# Editing a nanobody against a Rap1a immunity protein domain-containing protein

The target is a Rap1a immunity protein domain-containing protein from Alphaproteobacteria.

Target sequence: MVLAVALALAAALPARAQGPGDPFQAETVAAMQALCTADQGTADGKYAVGFCYGWIEGLGQFYQELLTDKRFDFPRVICAGRELSREEVRSQFVDWARRHPADAGRPALAGIVDAMKEEYPCR

Starting nanobody, numbered sequentially along its chain: EVQLVESGGGLVQTGGSLRLSCTASGSISSFLAMGWYRQVPGTQYELVAGIFLNGVIIYEDSVKGRFTISRDNAKNTLYLQMNSLKPEDTGMYYCAGIHIRTFEKSWGQGTQVTVSS

Structure prediction before any mutation:
Amino acid sequence: MVLAVALALAAALPARAQGPGDPFQAETVAAMQALCTADQGTADGKYAVGFCYGWIEGLGQFYQELLTDKRFDFPRVICAGRELSREEVRSQFVDWARRHPADAGRPALAGIVDAMKEEYPCR
Amino acid sequence: EVQLVESGGGLVQTGGSLRLSCTASGSISSFLAMGWYRQVPGTQYELVAGIFLNGVIIYEDSVKGRFTISRDNAKNTLYLQMNSLKPEDTGMYYCAGIHIRTFEKSWGQGTQVTVSS
């Protein structure tokens, strides 16, 4: 009954065909891989790499806030044992994305979490 | 702001080929990604093929091996080579680009592809 109503509303929203699985959205693994590797010899490339670094920095700070504020009870899932530079994270994400072309349409956040978990597994 | 204009659509028999072109009014290096979408009237848009600024290419499964996307930055033009066409490839084909700075998508007006039996 509730599911039937939800399905009817979903069918009326044409933009859903371009949802999370469409790699041509800015928030996908492929999109962030392209931003993180843009040619900084151009103004557009400088913007793109700056966005990539800001994205990485923001995610890192958000993750750290979730870990340290006990109200969230958030589990540690990436275990580097040290602070990582944004350049280290950028290069590891880019390398991971290159090795996982099937993940191109996945959310970029899911991809970078998988990349970091692969590089820095918790025991 | 950057305008996209498609051309090269038409009527072709099953097994035939077409080459679509999408010419931009400005530099296509300003796009993070460019691609081709298709739509049968009354249905949702379907990504056919895309190419990212760094050269990563994706294809919808049903066109892999038959369609080839490419770009010529000097001519500010995106291409779609469509071989071994089937009736289910019939639709309006749109060129689209994702702006590198704003992530907004620009769309062309479309070019009709009709594949007869």

All structures and binding changes here come from a computational model, and none is measured.

## F103R

What happens when F103R puts a positive charge in the binder's CDR3?

Predicted binding is stronger. The phenylalanine lies against target A26, L35 and F51. Arginine gives up L35 but hydrogen-bonds to the backbone of A26, suggesting that this spot suits a long side chain with a polar tip. This candidate becomes the parent for further edits.

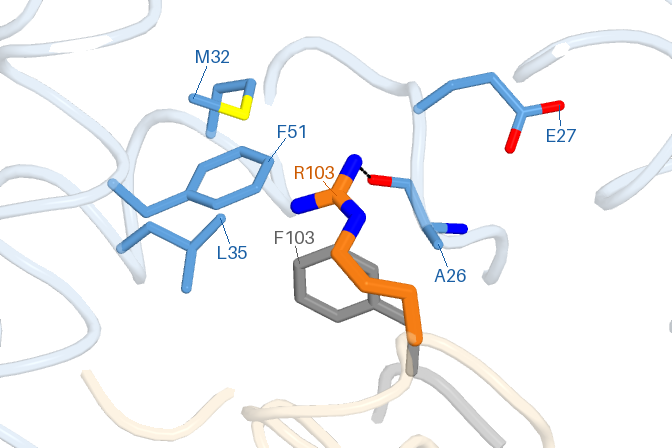
F103R near target A26, L35 and F51, with the old side chain gray, the new one orange and target residues blue. Throughout, dashed lines are the polar contacts of just the one model drawn; some don't hold up in repeat predictions, and the text doesn't count them.

## G35V and R101K

How does the parent respond to G35V in CDR1 and R101K in CDR3?

The candidate comes out ahead in the prediction. Glycine only grazes target F24, whereas valine rests against it, plausibly filling a hydrophobic gap. Lysine keeps arginine's salt bridge to target D44 and contact with Y47, adding a backbone hydrogen bond to the latter. Neither edit can be credited alone, and both carry forward.

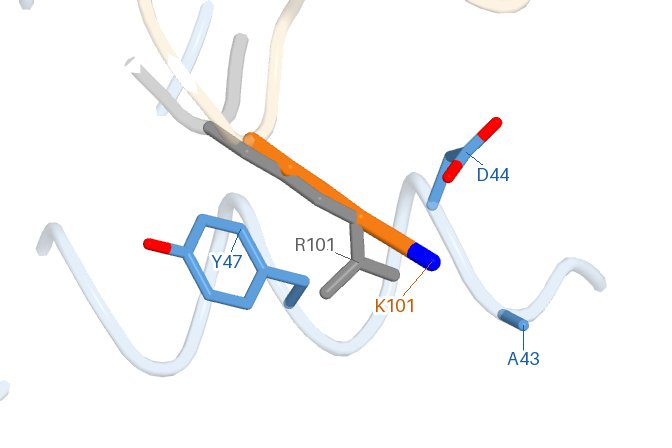
R101K beside target A43, D44 and Y47.

## N54D and I58L

What do two conservative CDR2 edits, N54D and I58L, achieve?

They are predicted to stabilize the complex. Aspartate retains asparagine's contact with target A34 and adds a hydrogen bond to Q33. Leucine stays against target P23 and F24 but leaves A104. Elsewhere, binder R103 and K105 gain hydrogen bonds to target Q25, and K105 forms a salt bridge with target D22, so the benefit may be partly indirect. Both edits join the parent.

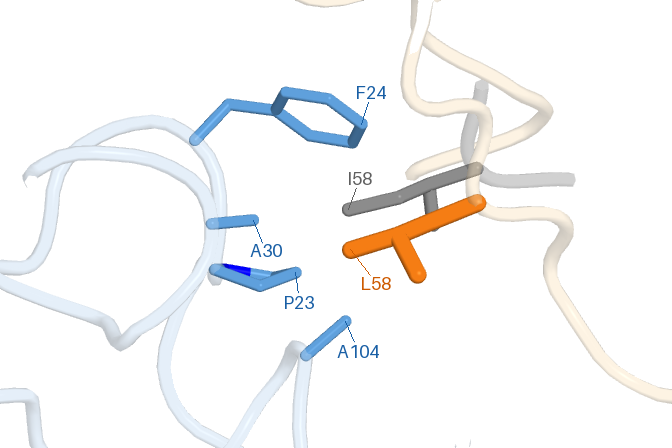
I58L with target P23, F24 and A104.

## F52M

Can methionine stand in for a CDR2 phenylalanine, as in F52M?

Predicted binding is much weaker, and the parent stays. Both side chains touch target F24, A30, A31 and A34, but binder A33 and L47 now lose contact with target F24 and P23, respectively. A flexible chain probably supports this hydrophobic cluster less well than a flat, rigid ring.

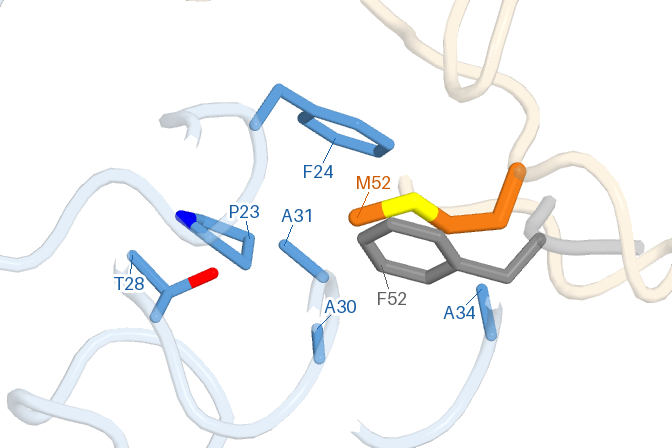
F52M among target F24, A30, A31 and A34.

## L53S and V56Y

What if L53S shrinks one CDR2 side chain while V56Y enlarges another?

The result is a poorer predicted binder and is dropped. Both original residues only skim the target, as does the new serine. Tyrosine reaches target Q33 and R98, hydrogen-bonding to the R98 backbone. The binder shifts, however, and its F52 and D54 lose target A31 and A34, respectively, which may offset the new contacts.

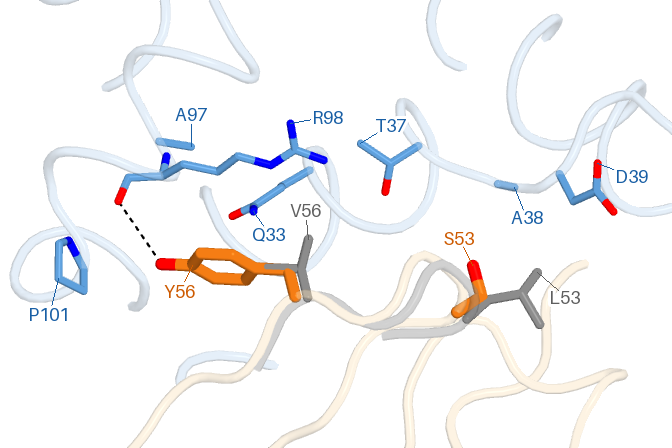
V56Y and L53S near target Q33, T37 and R98, with the old binder laid onto the new pose.

## V56Y

How does V56Y fare alone?

It also falls behind the parent in the prediction and is not kept. Valine lightly brushes target A30, Q33 and A104, while tyrosine merely grazes P101. Binder D54, R103 and K105 each lose a polar link. The extra bulk seems to disturb the fit, even without L53S.

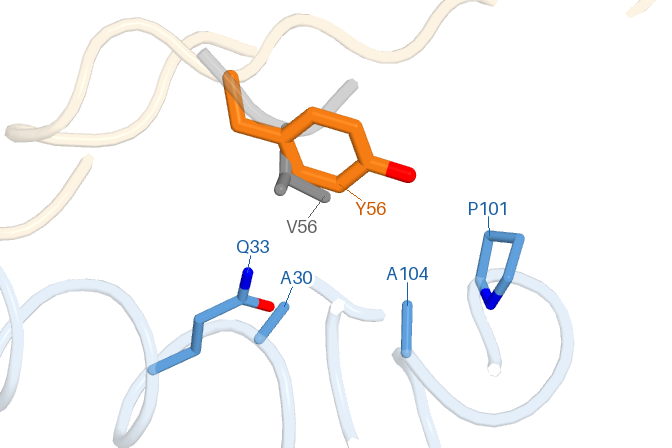
V56Y with target A30, Q33, P101 and A104.

## D54W

What comes of placing a large aromatic side chain in CDR2 with D54W?

By the model, the candidate is far less likely to bind, so the parent stands. Aspartate sits against target A34 and hydrogen-bonds to Q33. Tryptophan may be too bulky and nonpolar beside this helix, but the model cannot place the candidate reliably, so its contacts are unknown.

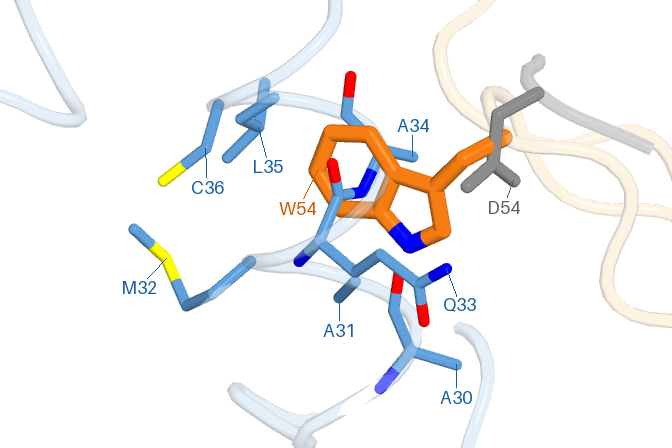
D54W laid onto the parent's pose, near target Q33, A34 and L35.

## D54M

Does the slimmer, more flexible side chain of D54M behave differently?

This edit is predicted to destabilize the complex greatly and is discarded. Again, no dependable pose shows what replaces aspartate's contacts with target Q33 and A34. Together with the tryptophan result, this suggests a preference for a compact polar residue.

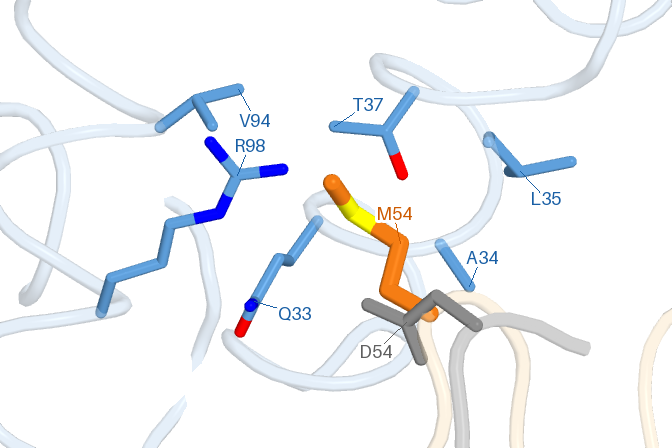
D54M laid onto the parent's pose, near target Q33, A34 and T37.

## G50S

How much does adding a small side chain to CDR2 with G50S matter?

Predicted binding becomes far weaker, so glycine stays. Glycine just touches target F24, while serine finds no stable partner. The binder moves, and its A33, L47 and F52 all lose F24. The absence of a side chain probably leaves the room that this target ring needs.

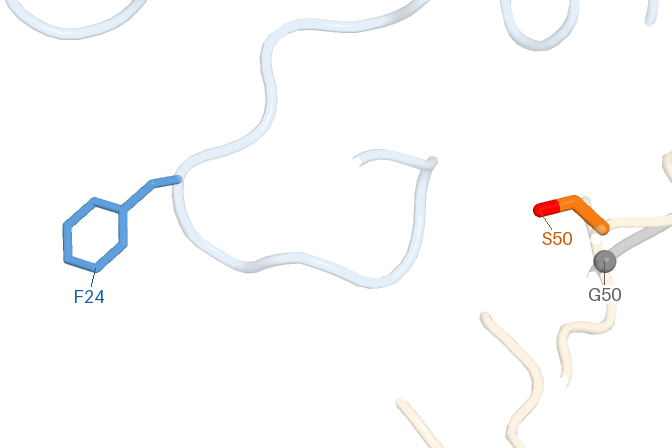
G50S beside target F24.

## I98N and I100Y

What happens when I98N and I100Y bring hydrogen-bonding groups into CDR3?

The candidate comes out far behind in the prediction and is set aside. Asparagine trades isoleucine's nonpolar contact with target F24 for a hydrogen bond to its backbone. Tyrosine keeps target Y47 and A48, adds L35 and D44, and bonds to the D44 backbone. The pose changes, and binder R103 and K105 lose polar links. The new bonds apparently do not repay the disruption, though either edit could be responsible.

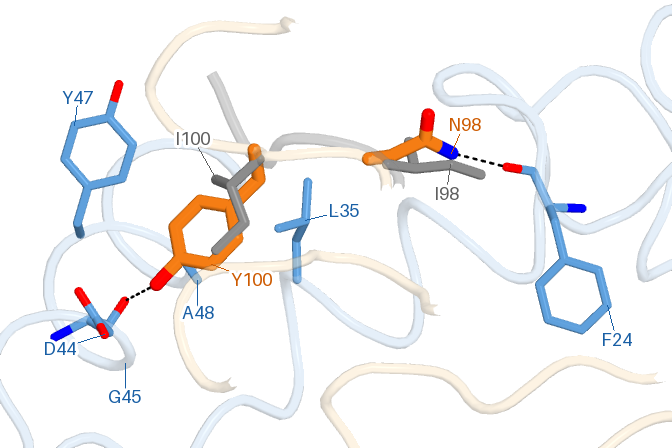
I100Y and I98N near target F24, D44 and Y47, with the old binder laid onto the new pose.

## S30H and F52V

How do S30H in CDR1 and F52V in CDR2 fare together?

They make a much poorer predicted binder, and neither is kept. In the parent, serine only brushes target D44, while phenylalanine nestles among target F24, A30, A31 and A34. Losing that ring is a plausible cause, but the edits are not separated and the new pose is too uncertain to interpret.

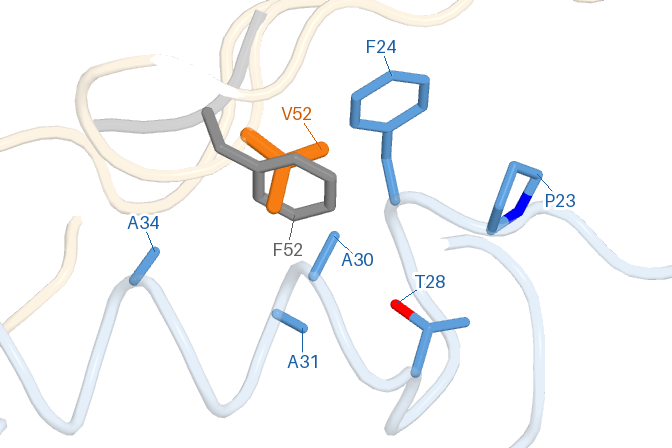
F52V laid onto the parent's pose, among target F24, A30, A31 and A34.

## D54S and L58K

What is the effect of pairing D54S with L58K in CDR2?

Predicted binding weakens sharply, leaving the parent in place. Serine gives up aspartate's contacts with target Q33 and A34 and only grazes T37. Lysine still meets target P23 and F24, as leucine does, but brings a charge to a nonpolar patch. The binder shifts, and either edit could contribute.

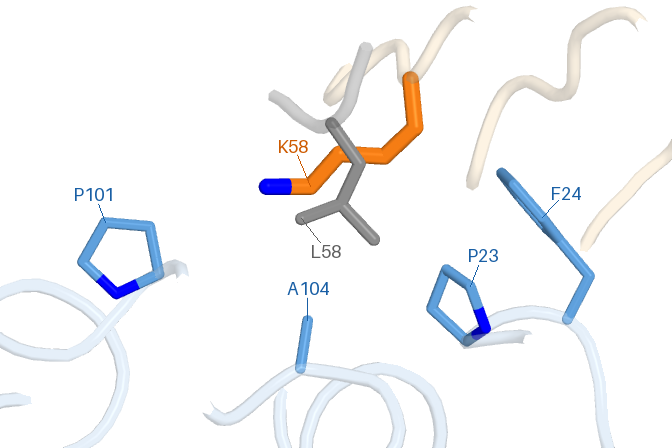
L58K near target P23, F24 and A104.

## F52Y and K101R

What if F52Y adds a hydroxyl to the CDR2 ring while K101R restores the CDR3 arginine?

Predicted binding is about unchanged, and the parent is retained. Tyrosine keeps phenylalanine's contacts and adds a hydrogen bond to target T28. Arginine engages target D44 and Y47 just as lysine does. Binder D54, R103 and K105 lose links to target Q33, Q25 and D22, respectively, so those links appear not to be essential.

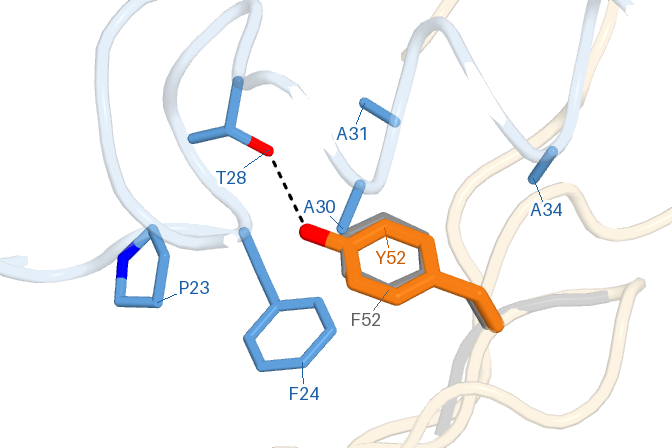
F52Y with target F24, T28, A30, A31 and A34.

## F52V and R103T

Where do the smaller side chains of F52V in CDR2 and R103T in CDR3 lead?

The model finds this candidate much less likely to bind, and it is dropped. The edits remove the ring beside target F24 and an arginine that forms a salt bridge with target E27. No trustworthy pose emerges. The same happens with the other F52V candidate, which casts suspicion on valine without isolating it.

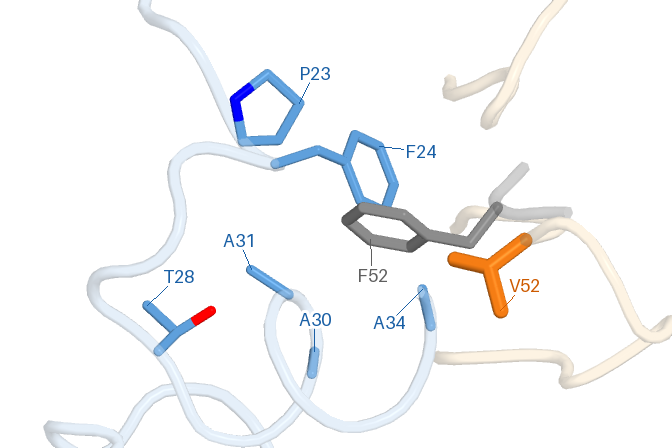
F52V near target F24, A30, A31 and A34.

## S30R and L53I

What do S30R in CDR1 and L53I in CDR2 do at the edge of the interface?

The candidate is roughly level with the parent in the prediction and does not replace it. Arginine turns serine's faint contact with target D44 into a salt bridge, while isoleucine, like leucine, hardly meets the target. Binder I100 loses target Y47 and A48, which may cancel any gain.

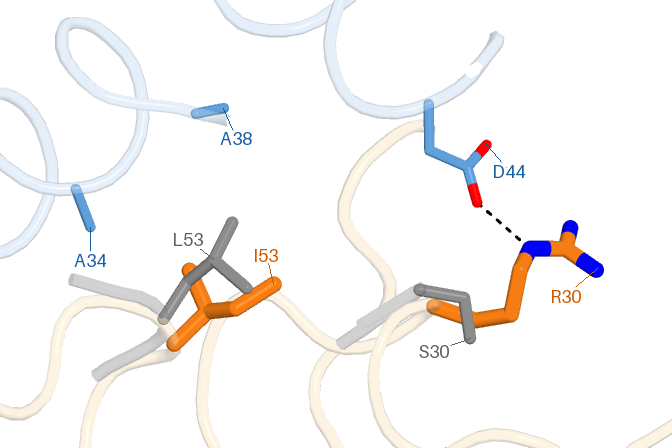
S30R and L53I with target A34, A38 and D44.

## F52H and K101R

How does the smaller CDR2 ring of F52H perform alongside K101R?

The pair is predicted to destabilize the complex severely and is not adopted. Histidine keeps target F24, A30 and A34, loses A31 and hydrogen-bonds to the P23 backbone. Arginine preserves lysine's contacts. Since K101R with F52Y is about neutral, histidine is the likely cause, perhaps being too small and polar for this patch.

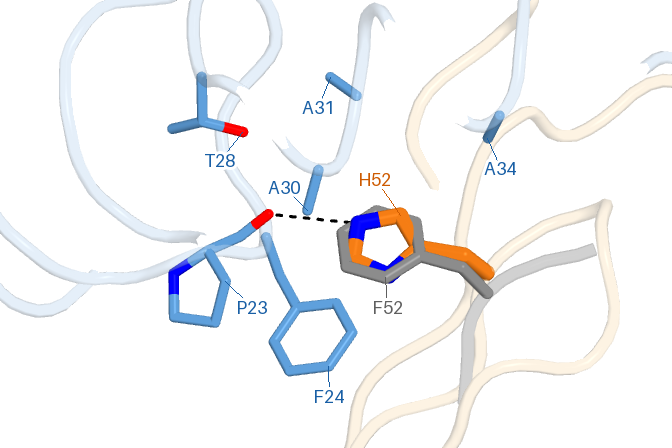
F52H among target P23, F24, A30 and A34.

## What the predictions favor

The best design carries G35V, N54D, I58L, R101K and F103R. Its predicted binding is far stronger than that of the starting nanobody, and its interface is modelled with confidence.

Final sequence: EVQLVESGGGLVQTGGSLRLSCTASGSISSFLAMVWYRQVPGTQYELVAGIFLDGVILYEDSVKGRFTISRDNAKNTLYLQMNSLKPEDTGMYYCAGIHIKTREKSWGQGTQVTVSS

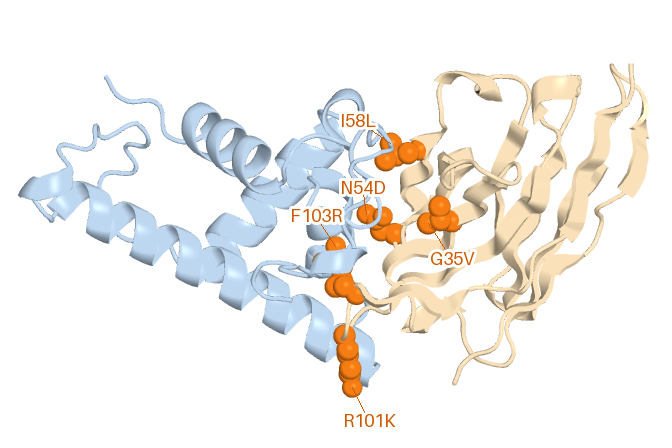
The final complex, with the target pale blue, the binder pale orange and side chains that differ from the start as orange spheres.

The predictions favor a hydrophobic pocket around target F24, built from binder A33, V35, L47, F52, L58 and I98, with G50 apparently leaving room. Binder position 52 does best with a six-membered aromatic ring, either phenylalanine or tyrosine. Binder L32 and I100 extend the nonpolar contact onto the target's helices.

Around this core, the favored design has compact, polar D54 facing target Q33 and framework Y37 hydrogen-bonding to target D22. Its positive K101, R103 and K105 pair with target D44, E27 and D22, respectively.

The predictions argue against serine at binder position 50, methionine or histidine at 52, large hydrophobic residues at 54 and tyrosine at 56. Valine at 52, lysine at 58 and asparagine at 98 are suspect, though each is seen only alongside another edit. Preserving the fit around target F24 appears to matter more than adding hydrogen bonds.